# Editing a minibinder against flavin reductase

The target was flavin reductase, an enzyme that reduces flavin cofactors; the sequence used may represent one domain of it.

Target sequence: MVKPKILAFAGSTRTDSFNKKLVKIATGGAMEGGADVTVIDLRDFAMPLYDGDLEQQQGLPSNARKLKDLMLSHQGFLISSPEYNSSISGVLKNTIDWVSRPVEGEEPLACFKGKVAGIMSASPGGLGGLRGMVHVRAILENIGVIVIPDQIAIAKAHEVFHADGTLQDKKQEEQVKKIGFNVAKLLVKITV

Starting binder, 85 residues: SNYEDLSPEEKELGRIIYKSLKLSGRNIAEVIKKENPKGLTLEEMEEFLREFMEALHRQFLGPLTPESRKEIKETVDEFMKIIKA

Folding the sequences together gives this model.
Amino acid sequence: MVKPKILAFAGSTRTDSFNKKLVKIATGGAMEGGADVTVIDLRDFAMPLYDGDLEQQQGLPSNARKLKDLMLSHQGFLISSPEYNSSISGVLKNTIDWVSRPVEGEEPLACFKGKVAGIMSASPGGLGGLRGMVHVRAILENIGVIVIPDQIAIAKAHEVFHADGTLQDKKQEEQVKKIGFNVAKLLVKITV
Amino acid sequence: SNYEDLSPEEKELGRIIYKSLKLSGRNIAEVIKKENPKGLTLEEMEEFLREFMEALHRQFLGPLTPESRKEIKETVDEFMKIIKA
């Protein structure tokens, strides 16, 4: 049968982002669940801050077009985002804003509607980014993404990873893998 | 983590998340209505949606109660109307 394709990324462009480490753990679970996984870095898809005048004058930035094409070809997402000011990171929101713009010849919200996502967060703070995930979940659900119930917020992120990027707490690591596994399993149930 | 180990703030954030979760179940129903690539029966679809909603409740609101089961049934019935339309 056709393996579902999952696109995985952090909502951060920082080289040493905890969220880049965290999302990679979830990809291991997704592969165990039967998915093909593509991991990207949003730094490779730099785009200007969304601006309606810029869109009117120039259309989608080339990197927004490239990322939209990747998202269209994948059925699911794994997203690990830091929390800034109790909310979504600027780079993640800006990415969503650009790739959600309607394009002639494409169905509205084509790279989001009907896609399955798992979300997670790692933050130095005591709630681990839980407040920011409220906003990330609401944004994705309102544009047609199926966000699975499993999620995790990893507190004290500066203290909880091994040097190789795995989590010191094996129970947390299995919970992170379970997010990826369950995205893959849901995709198998609802796609060809 | 167990629901009972959550702080009051974590529980309140879970309640906020749960209010938005009907959109995820509705999104599943819309995919099924449009395609149904696995050929699920109406009974299988309803069971799948119910299990999804029950998992959401356990994740964010804790154990199911008679009241929450009734609310989930009503929500799934609405999703089934989407599928049948």

The target site included a helix spanning Leu130 to Asn142, the following stretch from Gly144 to Gln151, and the end of the chain from Leu186 to Val192. All structures and binding effects described here were predicted, not measured. Each variant was made from, and compared with, the best design so far, called the baseline.

## 1. L23N/F48Y

With L23N/F48Y, the binder was predicted to bind much like the baseline. These edits made a helix 1 side chain polar and added a hydroxyl to a helix 2 ring. Neither design could be placed reliably on the target, and the start remained the baseline.

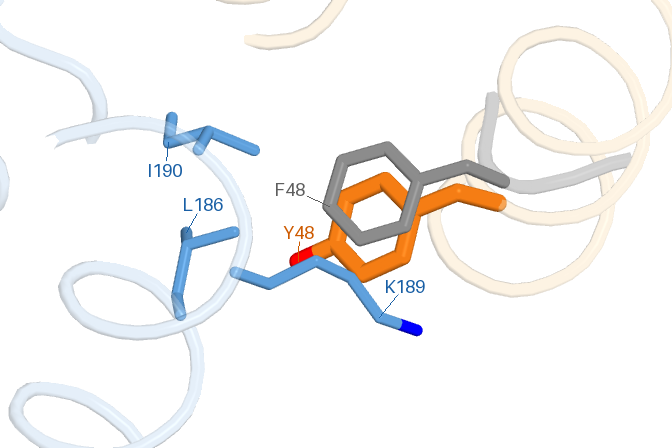
F48Y is shown with target Leu186, Lys189 and Ile190, with the old side chain gray, the new one orange and target residues blue. Dashes in these pictures mark polar contacts in a single prediction; the text counts only contacts that most of the models share.

## 2. L13Q/K38I

With L13Q/K38I, affinity was expected to decrease. Binder helix 1 lost a hydrophobic side chain and a loop lost a positive charge. No dependable pose explained the decline, and the paired edits were dropped without either being singled out.

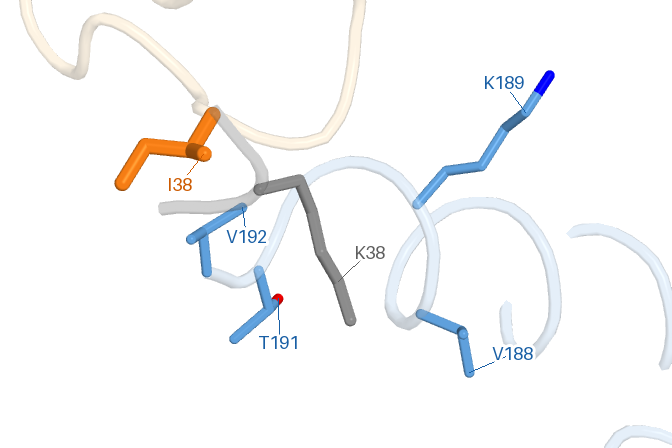
K38I is shown with target Val188, Lys189, Thr191 and Val192.

## 3. F48W

F48W left the binder's predicted hold about as it was. The variant did adopt a credible pose, with Trp48 of helix 2 against target Lys189 and Ile190. The larger ring evidently fitted, but brought no clear advantage and was not kept.

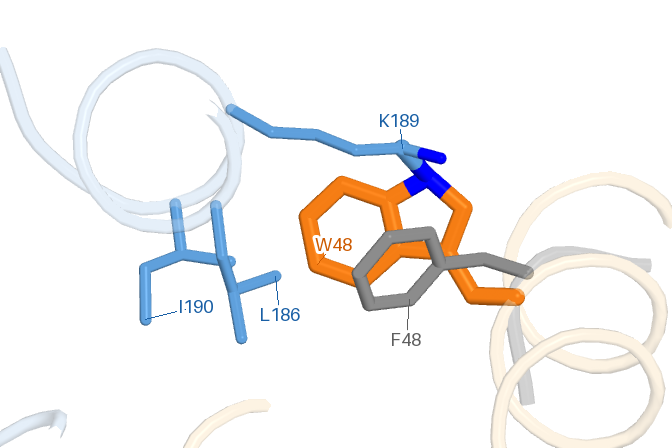
F48W is shown with target Leu186, Lys189 and Ile190.

## 4. N27Q

The modelled interface after N27Q was plausibly less stable. This helix 1 edit preserved the amide but extended it by one carbon. Reach may have mattered, although neither design had a trustworthy pose to show how. The binder kept Asn27.

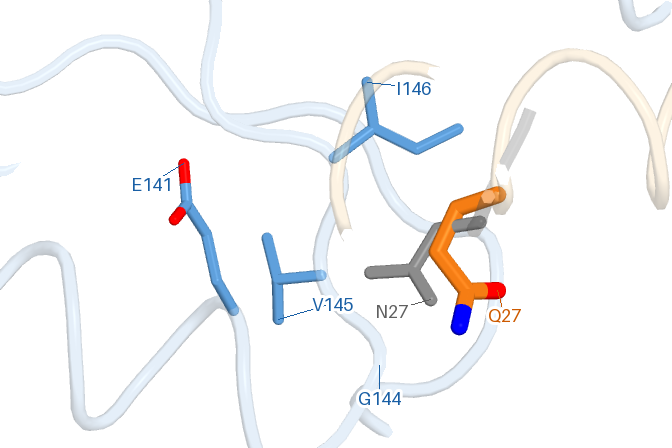
N27Q is shown with target Glu141, Gly144, Val145 and Ile146.

## 5. I17V

The binder with I17V roughly matched the baseline in predicted binding. Whereas Ile17 had no assignable contacts, the smaller valine on helix 1 rested against target Val134. This hydrophobic pairing brought no evident gain, and the binder kept Ile17.

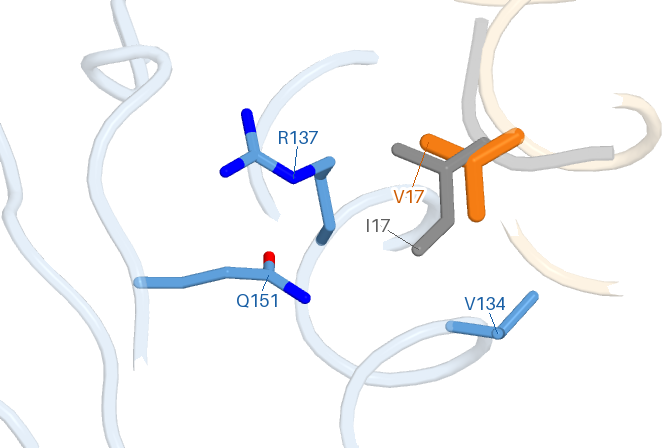
I17V is shown with target Val134, Arg137 and Gln151.

## 6. L23Y

In the predictions, the L23Y variant seemed to bind about as strongly as the baseline. It could be placed on the target, but Tyr23 of helix 1 only grazed target Glu141, suggesting that the added bulk went largely unused. The edit was set aside.

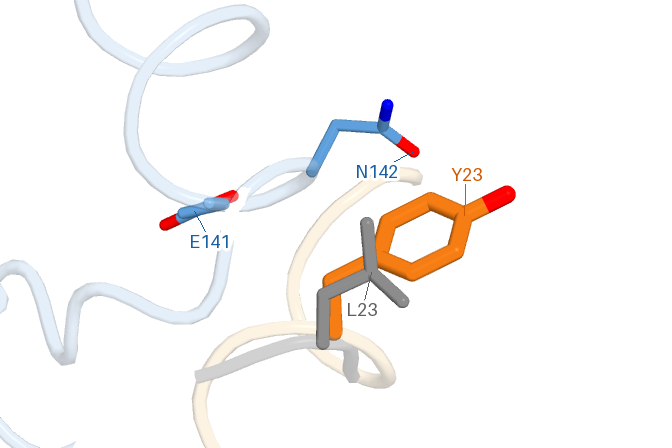
L23Y is shown with target Glu141 and Asn142.

## 7. E9F/F60V

With E9F/F60V, the binder was predicted to bind more loosely. Helix 1 traded an acid for an aromatic ring, while helix 2 traded a ring for a small, branched side chain. Without a reliable pose the cause stayed unresolved, and both edits were discarded.

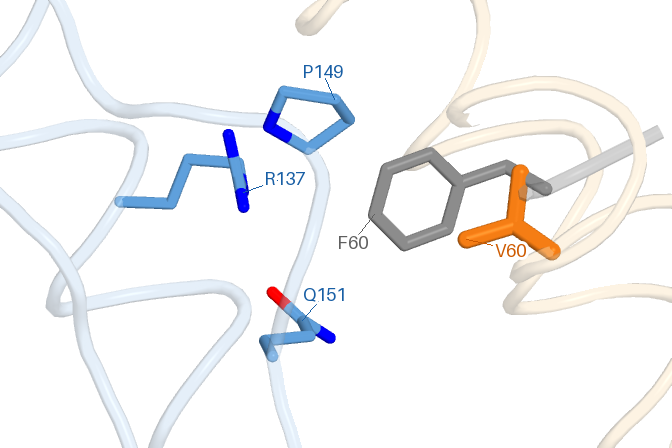
F60V is shown with target Arg137, Pro149 and Gln151.

## 8. K38R

With K38R, affinity was expected to stay put. The edit preserved the positive charge in the binder's loop, which may explain why it was tolerated, though its placement remained uncertain. The baseline was unchanged.

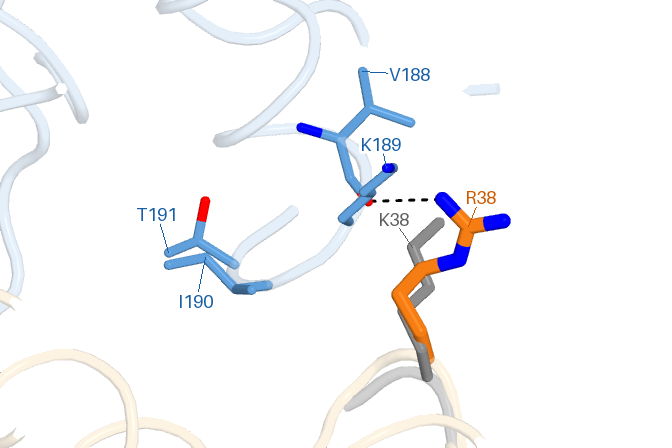
K38R is shown with target Val188, Lys189, Ile190 and Thr191.

## 9. S24R

S24R left the computed hold on the target essentially unchanged. Unlike the baseline, this variant had a defined pose, with Arg24 of helix 1 lying against target Ala138. The long side chain was accommodated without apparent benefit, so the binder kept Ser24.

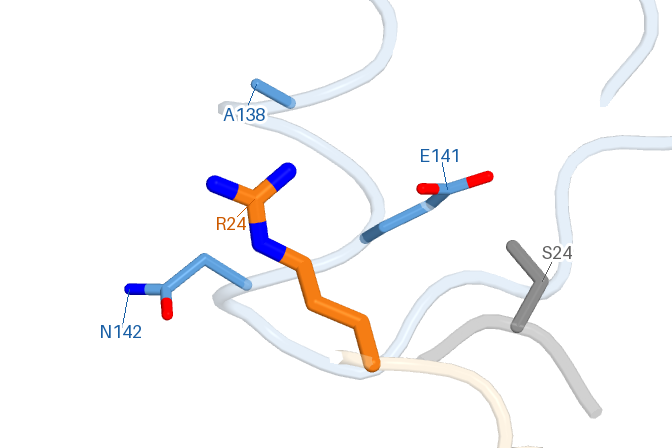
S24R is shown with target Ala138, Glu141 and Asn142, with the old binder laid onto the new pose.

## 10. V31Y

The modelled interface after V31Y was plausibly more stable. The previously unplaced binder now had a clear pose, with Tyr31 of helix 1 against target Gly114, Ile190 and Thr191. The broad ring probably covered surface that valine was too short to reach. This variant became the baseline.

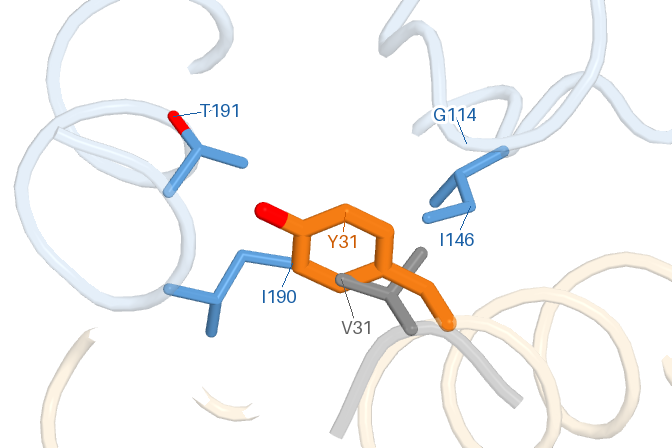
V31Y is shown with target Gly114, Ile146, Ile190 and Thr191.

## 11. L23Q/F48L

The binder with L23Q/F48L was predicted to outbind the baseline. Binder Leu23 had contacted target Glu141 and Asn142, whereas Gln23 met only Glu141. Binder Phe48 had pressed against target Leu186, Lys189 and Ile190, which Leu48 merely brushed.

The gains appeared elsewhere. Binder Tyr31 formed a hydrogen bond to the backbone of target Ile190, while binder Lys38 and Phe52 picked up contacts with target Thr191 and Ile146, respectively. Glutamine may have suited its polar surroundings, or the smaller leucine may have let its neighbors settle, but neither edit was tested alone. Both were carried forward.

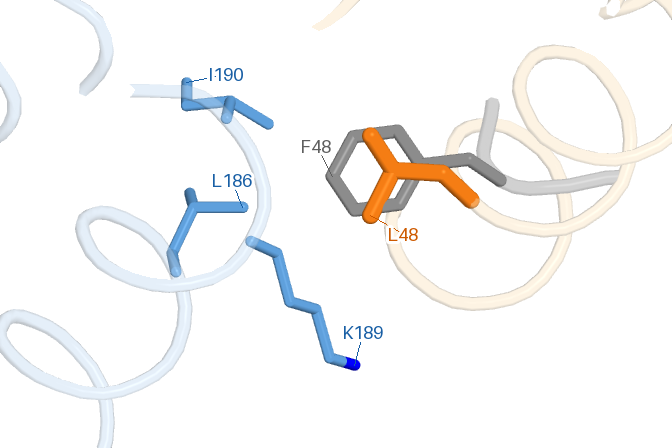
F48L is shown with target Leu186, Lys189 and Ile190.

## 12. L21I/F52M

In the predictions, the L21I/F52M variant seemed to bind far less strongly than the baseline. Binder Leu21, on helix 1, had contacted target Arg137, and binder Phe52, on helix 2, had covered target Ile146, Ile148 and Pro149. Afterward, no reliable pose remained. Flexible methionine may have been a poor substitute for a flat ring on that hydrophobic patch, though isoleucine's branching near the backbone could also have hurt. Neither edit was kept.

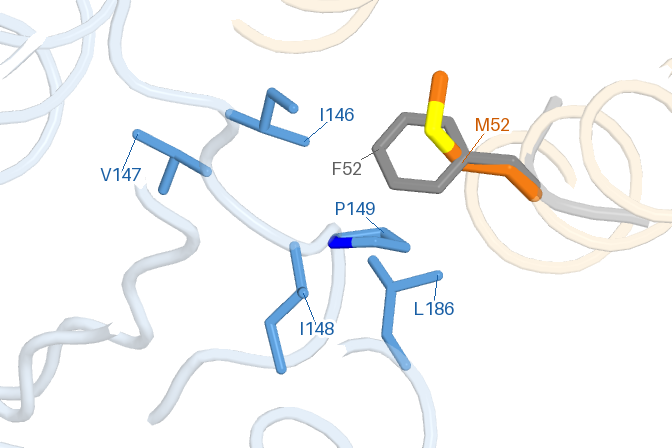
F52M is shown with target Ile146, Val147, Ile148, Pro149 and Leu186.

## 13. K38D

With K38D, the binder was predicted to bind more loosely. Binder Lys38 had hydrogen-bonded to the backbone of target Val188 and lain along target Ile190 and Thr191. Asp38 only skimmed target Val192, and binder Tyr31 lost its contact with target Thr191.

Aspartate is short and cannot donate a hydrogen bond as lysine does. A preference for a long, positively charged donor would also fit the neutral K38R result and the decline with L13Q/K38I. The binder kept Lys38.

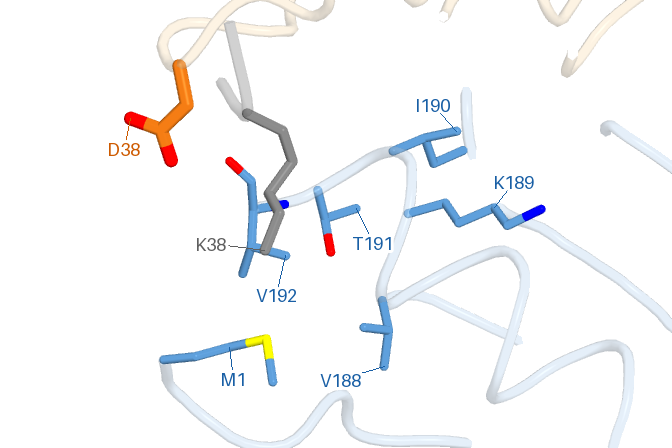
K38D is shown with target Met1 and Val188 through Val192.

## 14. S24A/L40E

S24A/L40E left the binder's predicted hold far looser. Binder Ser24 had hydrogen-bonded to target Glu141 and the backbone of target Val147, while Leu40 in the binder's loop had scarcely reached target Lys189. The variant could no longer be placed with confidence.

Losing the serine hydroxyl was a plausible cause. Arginine, tolerated there on an earlier baseline, can also donate side-chain hydrogen bonds, whereas alanine cannot. However, the new charge at position 40 might instead have disturbed the loop. Both edits were dropped.

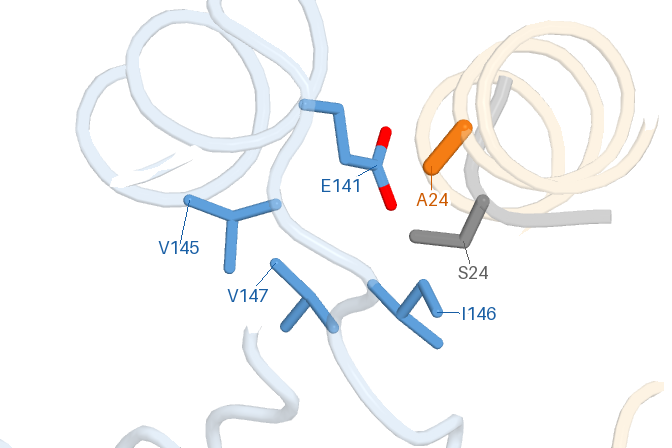
S24A is shown with target Glu141, Val145, Ile146 and Val147, with the variant laid onto the earlier design's pose.

## 15. L21G

The modelled interface after L21G was plausibly far more stable. Binder Leu21 had leaned on target Arg137, whereas Gly21 only just reached target Glu141. Farther along helix 1, binder Leu13 gained contact with target Val134.

Glycine usually destabilizes helices, but removing the side chain here may have let the two proteins fit together better. That reading was compatible with the loss from L21I/F52M, which retained bulk at this position. The edit was kept.

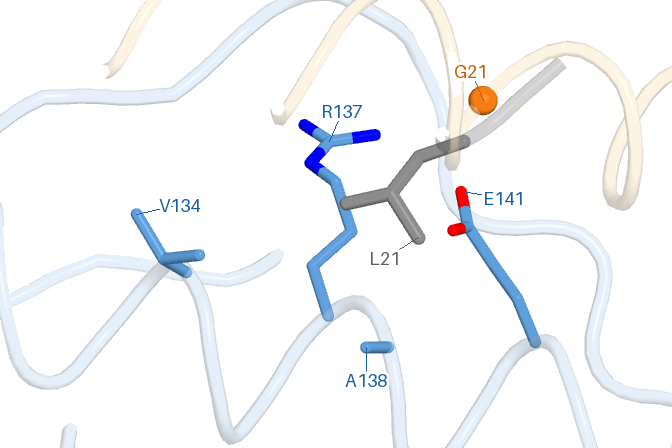
L21G is shown with target Val134, Arg137, Ala138 and Glu141.

## The final design

The best design carried L21G/L23Q/V31Y/F48L. It was predicted to bind far better than the start, through a confidently modelled interface.

Final sequence: SNYEDLSPEEKELGRIIYKSGKQSGRNIAEYIKKENPKGLTLEEMEELLREFMEALHRQFLGPLTPESRKEIKETVDEFMKIIKA

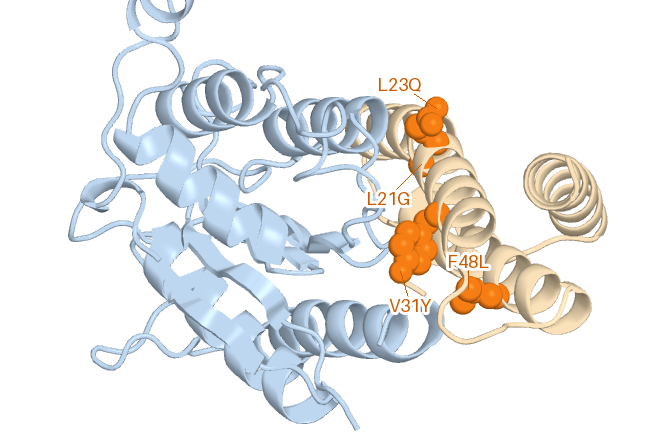
The final complex is shown with the target pale blue, the binder pale orange and the side chains that differ from the start as orange spheres.

## What this target wants from a binder

The predictions favored aromatic coverage by binder Tyr31 over target Gly114, Ile190 and Thr191, and probably by binder Phe52 over target Ile146, Ile148 and Pro149. In the final model, hydrophobic binder Leu13 and Ile17 also met target Val134, while binder Ala55, Leu56 and Phe60 gathered around target Pro149.

The favored design also had polar side chains able to reach the target's backbone: binder Ser24 bonded to target Val147, binder Asn27 to target Glu141 and Val145, and binder Lys38 to target Val188. Binder Gln59 bonded to the backbone of target Gln151, and binder Glu9 formed a salt bridge with target Arg131, although no variant isolated either contribution.

Finally, the predictions favored minimal bulk at binder position 21, and glutamine at 23 together with leucine at 48. They disfavored lengthening the amide at 27 or placing an acid at 38. Paired edits also cautioned, less specifically, against removing the binder's hydrophobic side chain at 13, its hydroxyl at 24 or its rings at 52 and 60.